Reading the interface between a nanobody and a collagenase-like protease

The target is a collagenase-like protease from a Bacteroidales bacterium, possibly just one domain of it: MFNRGFWDGYYLGRRLGEWSQRHSSSATKRKEFIGIATNYFSNLEVGEFVVQTGEINIGDEIIIMGPTTGVLETCITEIHNNHGKAEKAVKGEVFAVRVPDKIRRNDKLYKLVLNT

The starting binder is a 126-residue nanobody (VHH): DVQLVESGGGLVQAGGSLRLSCAASGFTFSNHNMYWGRQAPGKGREWVSGINRDGSSTAYASSVKGRFTISRDNAKNTLYLQMNNLKPEDTALYYCVKSESELLPLIQEGNENDYWGQGTQVTVSS

Structure prediction before any mutation:
């Protein structure tokens, strides 16, 4: 449904280079650094991350950035850790979430939070 | 240097059993999640079974579940795969793999950062 208009402004998870206008719509939001990617599993479409600061919750909007990856936006729909499904991941924890495109080790993980 | 040396492969008739071993050295074995991978002729690498660092959690590919049992002996730095009720489609080069994932065996897929042994051949005749 490319170029039909009904998906452009409402669908996250695209590479940033073709969707830079969507980042401008976040003028009321800022990036909060959370941690780094540690692995990607392409057949599962899953990224593995470690939380270095703050926390990640189901429903968070996230940005993954790296020199090769570029910028990837997506939303947290499920979180998994060593004990199974979880509602959040906090500092020091390793977790996995669905990521629709390849990311690389040491890519930076941010969440979008409201400006105050 | 990390070394993973697989053994115990061979030729076996369908319905038979084999036990694979992997001697690990060059790293602290008990700190790492491990898995077995395999590669059949003309096919890509396949994740077979994984085990976490202390052996408390295991997982299996659907094609081997109920027939294969993974285990480890951290005192001997050894990973095992007991293979029962072998089928011709189990014919492959079997690899011991040191995983770089902290979420194994929840994550049942190989990663480019993993370290693979040289493998041991398993051939199942019908």

The site on the target combines strand residues (Thr38 to Phe41, Val46, Glu48 and Val94 to Ala96) with loop residues (Ser42 to Leu44, His80 to Asn82, Lys102, Arg104 and Arg105). The nanobody reaches it through CDR3, where all the replacements below sit, and its numbering is sequential rather than by an antibody scheme. All structures and binding effects here come from computation, and none has been measured. Each design is compared with the baseline, the best design so far, which at first is the starting nanobody.

With Glu102→Lys, the binder is predicted to hold the target about as tightly as before. Glutamate and lysine both hydrogen-bond to the target's Glu48 through their backbone, and both rest against its Val94. A backbone bond and a stretch of methylenes are available to either residue, which probably explains why reversing the charge matters so little. The baseline keeps Glu102.

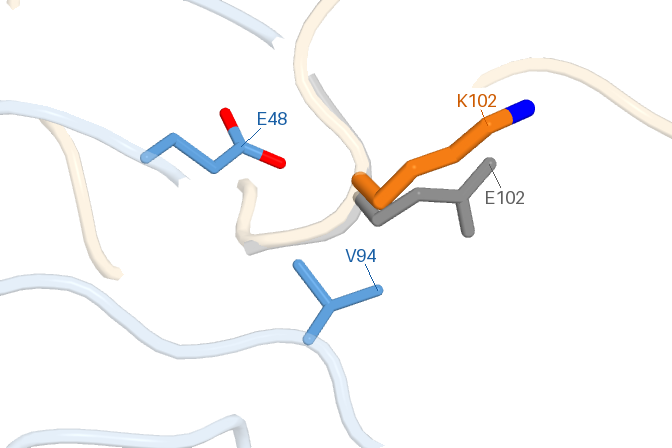
Glu102→Lys beside the target's Glu48 and Val94, with the old side chain in gray, the new one in orange and target residues in blue. These views use one predicted model apiece and draw its polar contacts as dashes; only those that persist from model to model count as bonds in the text.

For Ile107→Ala, the computed verdict is strongly destabilizing for binding. The isoleucine lies against the target's Phe41, while the alanine variant yields no dependable bound structure. A lone methyl group presumably cannot cover the aromatic ring as a branched hydrocarbon does. Ile107 stays.

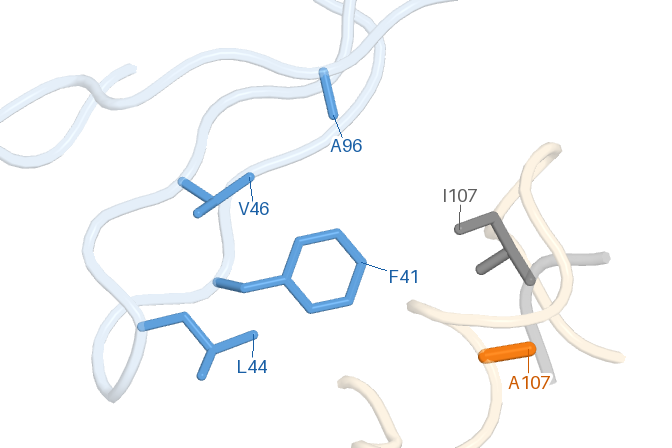
Ile107→Ala with the target's Phe41, Leu44, Val46 and Ala96.

Carrying Leu106→Val, the binder is expected to attach more firmly. The leucine only grazes the target's His80 and Asn81, whereas the valine settles against Asn82. Valine is shorter and branches right next to the backbone, so it may fit more neatly against this target loop. The Val106 design becomes the baseline.

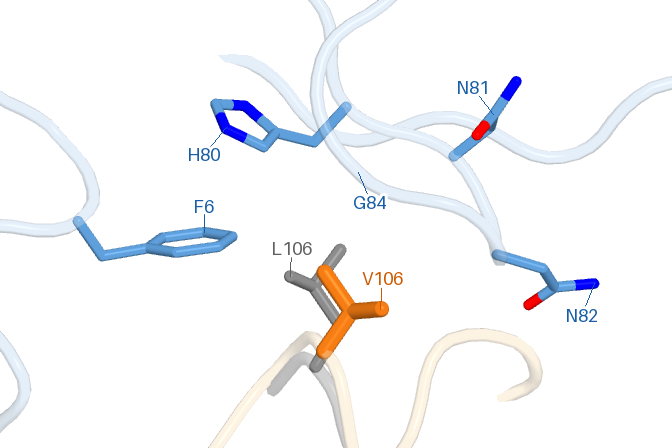
Leu106→Val with the target's Phe6, His80, Asn81, Asn82 and Gly84.

With Glu109→Gln, predicted binding is far weaker. The glutamate lies against the target's Phe41, Asn43 and Leu44 and hydrogen-bonds to the backbone of Ser42, Asn43 and Leu44. With glutamine, the complex cannot be modelled reliably. The two side chains have nearly the same shape, so the likely difference is chemical: a carboxylate accepts hydrogen bonds at both oxygens and suits a run of backbone NH groups, while an amide loses the charge and turns one acceptor into a donor. Glu109 stays.

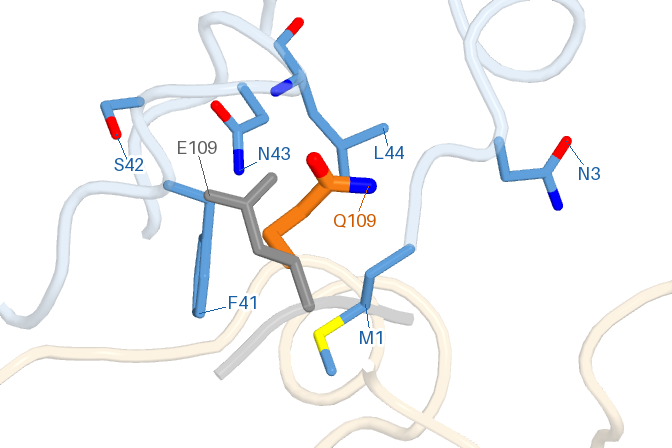
Glu109→Gln, overlaid on the baseline's pose, with the target's Met1, Asn3, Phe41, Ser42, Asn43 and Leu44.

Glu112→Arg is computed to be highly destabilizing for binding. The glutamate forms a salt bridge with the target's Lys102, and no trustworthy arrangement emerges for the arginine variant. The natural reading is that an attraction has been traded for repulsion between positive charges, though the extra length may also matter. The baseline is unchanged.

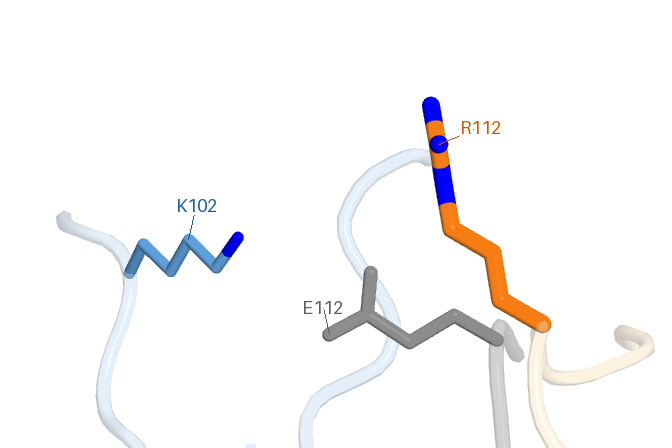
Glu112→Arg beside the target's Lys102.

Carrying Leu103→Val, the binder is predicted to attach much less firmly. The leucine nestles among the target's Glu48, Asn81, Asn82, Val94, Phe95 and Ala96, and the valine variant has no convincing placement on the target. Valine is still hydrophobic but probably too short to fill this pocket. The same replacement is favorable at binder position 106, so the surroundings seem to decide its effect. Leu103 stays.

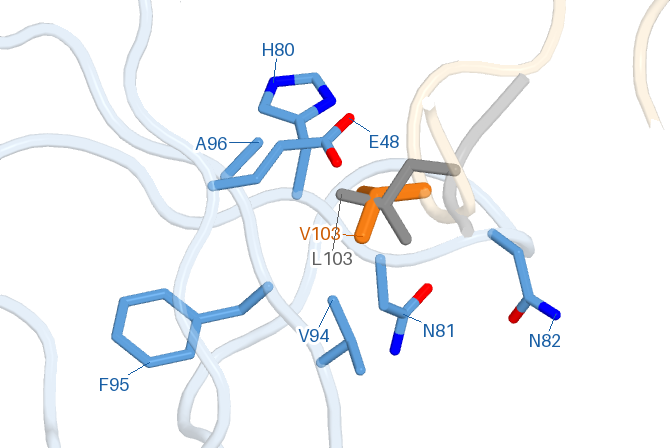
Leu103→Val with the target's Glu48, His80, Asn81, Asn82, Val94, Phe95 and Ala96.

With Leu103→Ser, the modelled binding is also far weaker. The leucine's contacts in the pocket again give way to an uncertain complex. Serine's hydroxyl could in principle suit the nearby target asparagines, but it would leave most of the space empty. Taken with valine, this suggests the pocket needs leucine's reach and nonpolar bulk, and the baseline keeps it.

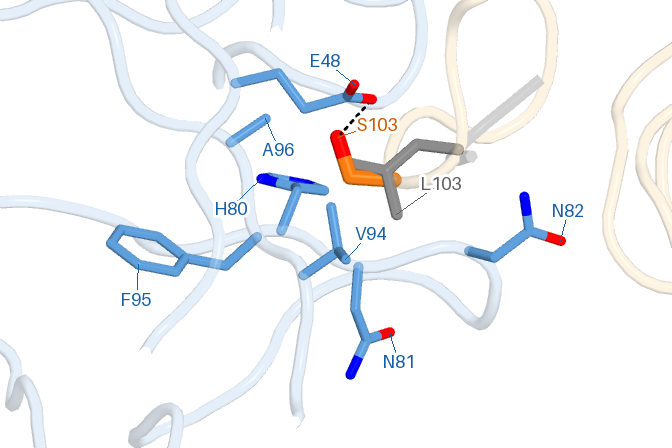
Leu103→Ser with the target's Glu48, His80, Asn81, Asn82, Val94, Phe95 and Ala96.

The predicted verdict on Glu109→Met is severely destabilizing, with no reliable bound structure. Methionine is long enough that it might imitate the glutamate's contact with the target's Phe41 and Leu44, but it is a poor acceptor for the backbone of Ser42 to Leu44. Together with glutamine, it points to the carboxylate as the feature this loop needs. Glu109 is retained.

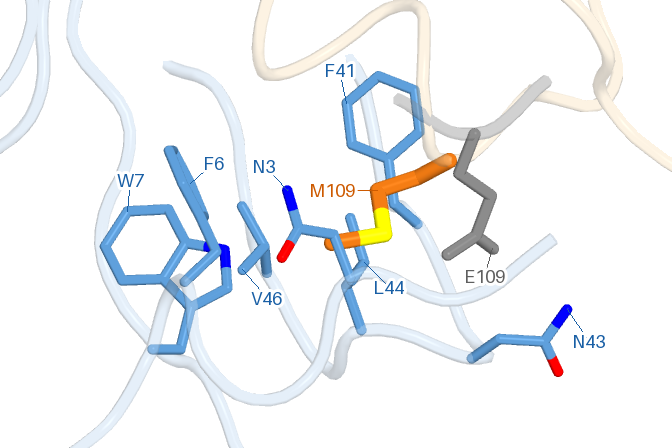
Glu109→Met, overlaid on the baseline's pose, with the target's Asn3, Phe6, Trp7, Phe41, Asn43, Leu44 and Val46.

Carrying Asn113→Tyr, the binder is expected to grip the target more firmly. In the baseline, the asparagine only brushes the target's Asn39 and Arg105. The tyrosine lies against both and hydrogen-bonds to the Arg105 backbone, while the binder's Asn111 also comes to rest on Asn39. An aromatic ring offers a broad face to amide and arginine side chains, and its extra reach plausibly closes a gap here. This design, with Val106 and Tyr113, is the new baseline.

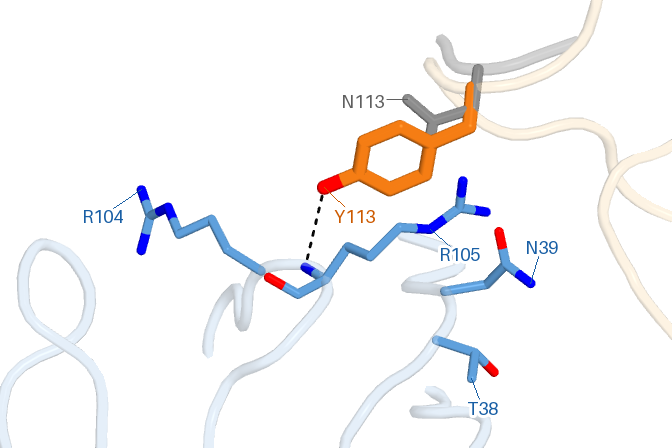
Asn113→Tyr with the target's Thr38, Asn39, Arg104 and Arg105.

With Glu112→Asp, the binder is predicted to bind far less tightly. The aspartate keeps the salt bridge with the target's Lys102 and even adds a hydrogen bond to Ser42 and a backbone-to-backbone bond with Tyr40. The cost appears at the binder's Glu109, which gains a different hydrogen bond to Asn43 but loses its contact with Phe41 and its bonds to the backbone of Ser42 and Asn43. The shorter acid may pull CDR3 out of position in reaching the lysine, so the right charge alone does not seem to be enough. Glu112 stays.

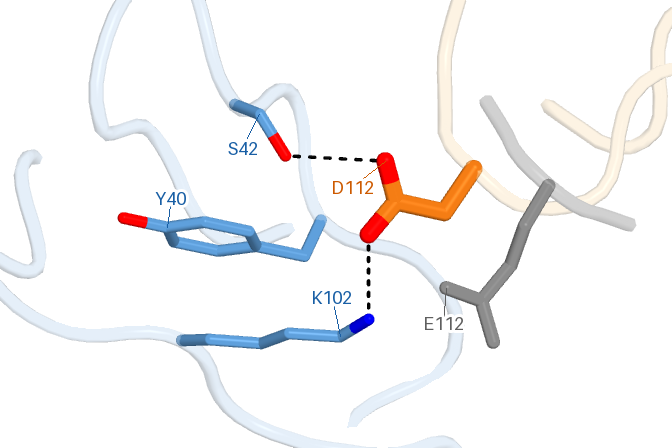
Glu112→Asp with the target's Tyr40, Ser42 and Lys102.

Ile107→Ala, now on the baseline with Val106 and Tyr113, is again computed to be strongly destabilizing. The isoleucine still covers the target's Phe41, and without it no credible complex is found. The gains elsewhere in CDR3 apparently cannot make up for this hydrophobic contact, so Ile107 remains.

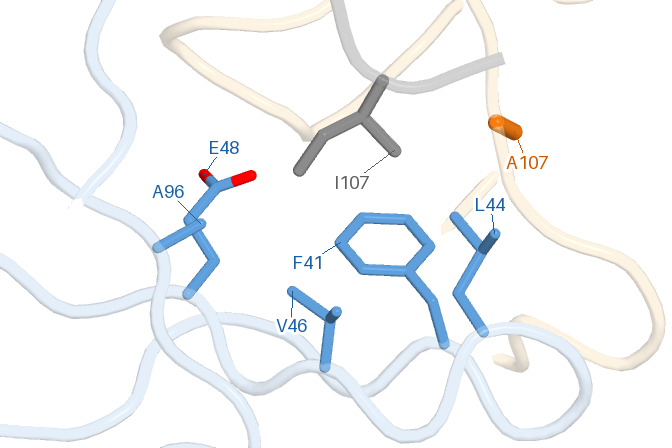
Ile107→Ala, overlaid on the baseline's pose, with the target's Phe41, Leu44, Val46, Glu48 and Ala96.

Carrying Gly110→Phe, the binder is expected to attach far less firmly. The glycine sits at the fringe of the target's Phe41, and the new ring finds no lasting partner on the target. The binder's Val106 leaves Asn82 and its Tyr113 leaves Asn39, although its Glu100 gains contact and a salt bridge with Arg105. Losses on both sides of the replacement suggest that the bulky residue shifts the loop. Gly110 stays.

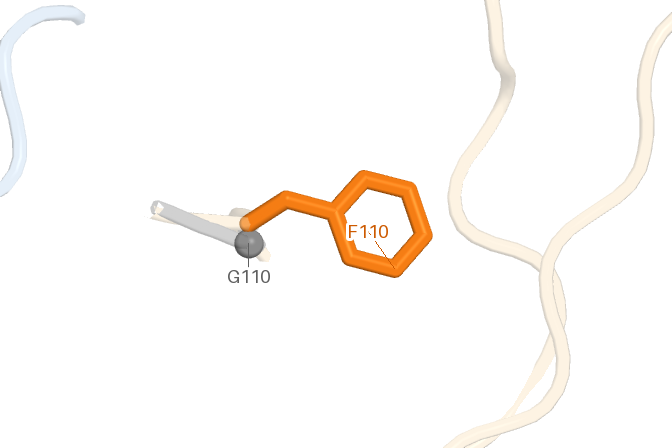
Gly110→Phe, with the baseline overlaid on the variant's pose and no target residue near enough to draw.

With Tyr113→Ala, predicted binding is weaker. The tyrosine's contacts with the target's Asn39 and Arg105 disappear, including the bond to the Arg105 backbone, and alanine makes no consistent contact in their place. The binder's Asn111 also stops resting against Asn39. This mirrors the earlier gain and supports the idea that the position benefits from a side chain large enough to reach the target. Tyr113 is kept.

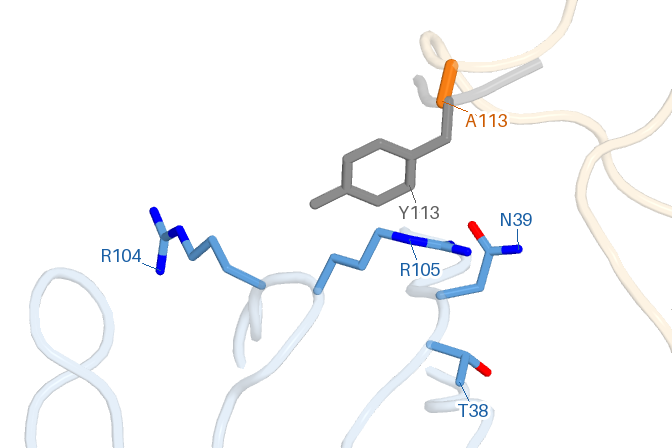
Tyr113→Ala with the target's Thr38, Asn39, Arg104 and Arg105.

For Asn111→Ser, the computed verdict is stabilizing for binding. Serine keeps the hydrogen bond to the target's Asn39 and the contact with Phe41, though it no longer lies against Asn39. Meanwhile, the binder's Glu100 exchanges its backbone hydrogen bond to Asn39 for a salt bridge with Arg105. The smaller side chain may let the loop settle into a better position, but that salt bridge also appears with Gly110→Phe, so it is no guarantee of a gain. Ser111 joins Val106 and Tyr113 in the baseline.

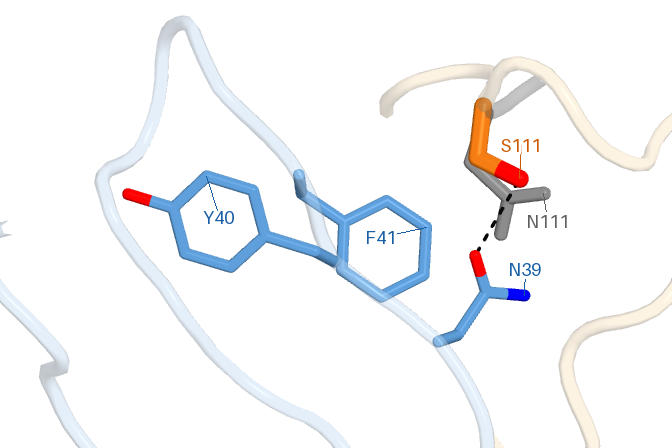
Asn111→Ser with the target's Asn39, Tyr40 and Phe41.

Carrying Ser101→Glu, the binder is predicted to attach much more weakly. The serine sits against the target's Phe41 and hydrogen-bonds to Glu48, while the glutamate variant cannot be placed with any certainty. Glutamate would bring a larger, negative side chain up to a target carboxylate and remove a hydrogen-bond donor, and any of these could be responsible. Ser101 stays.

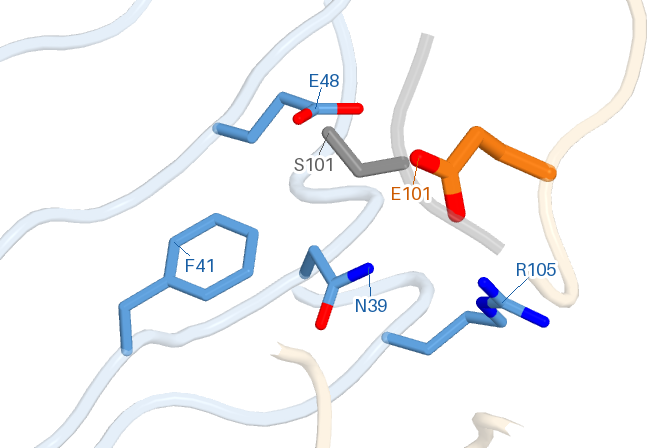
Ser101→Glu, overlaid on the baseline's pose, with the target's Asn39, Phe41, Glu48 and Arg105.

With Gly110→Ala, the binder is expected to bind about as tightly as the baseline. Like glycine, alanine only skims the target's Phe41, and the binder's Ser101 loses its contact with that ring at no evident cost. Since a methyl group is tolerated, the trouble with phenylalanine is more likely its bulk than a strict need for glycine. The baseline keeps Gly110.

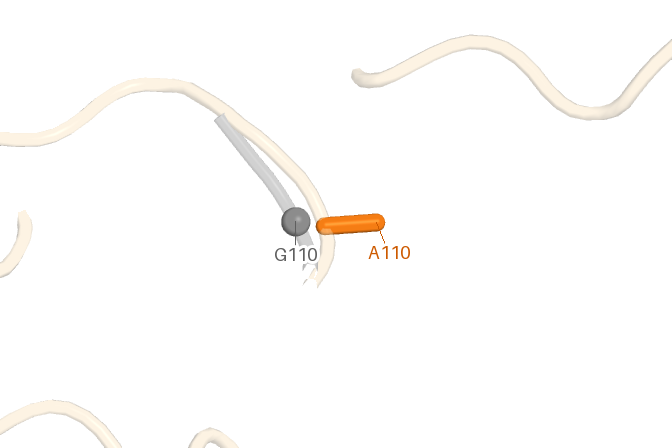
Gly110→Ala, with no target residue near enough to draw.

The best design overall carries Leu106→Val, Asn111→Ser and Asn113→Tyr. It is predicted to bind far better than the starting nanobody, and its interface is modelled with confidence. Its sequence is: DVQLVESGGGLVQAGGSLRLSCAASGFTFSNHNMYWGRQAPGKGREWVSGINRDGSSTAYASSVKGRFTISRDNAKNTLYLQMNNLKPEDTALYYCVKSESELLPVIQEGSEYDYWGQGTQVTVSS

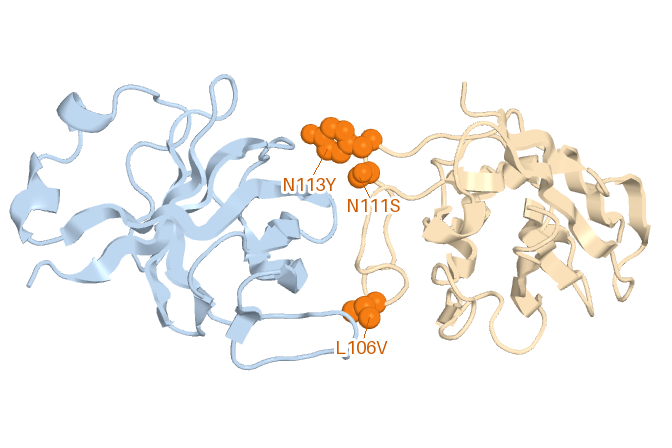
The whole final complex, with the target in pale blue, the binder in pale orange and the side chains that differ from the start as orange spheres.

For this target, the predictions favor a CDR3 with Leu103 filling the pocket beside the target's Val94, Phe95 and Ala96, and Ile107 covering its Phe41. On the polar side, they favor a glutamate at binder position 109 for the backbone of Ser42 to Leu44, another at 112 for Lys102, and the small hydroxyl of Ser101 for Glu48. The modelled gains come from a compact valine at 106 against Asn82, a serine at 111 bonded to Asn39, and a tyrosine at 113 across Asn39 and Arg105. Binder position 102 accepts either glutamate or lysine, and 110 either glycine or alanine.

The predictions argue against shrinking binder residues 103, 107 or 113, removing the charge at 109, shortening the acid or reversing its charge at 112, putting an acid at 101 next to the target's Glu48, and adding bulk at 110.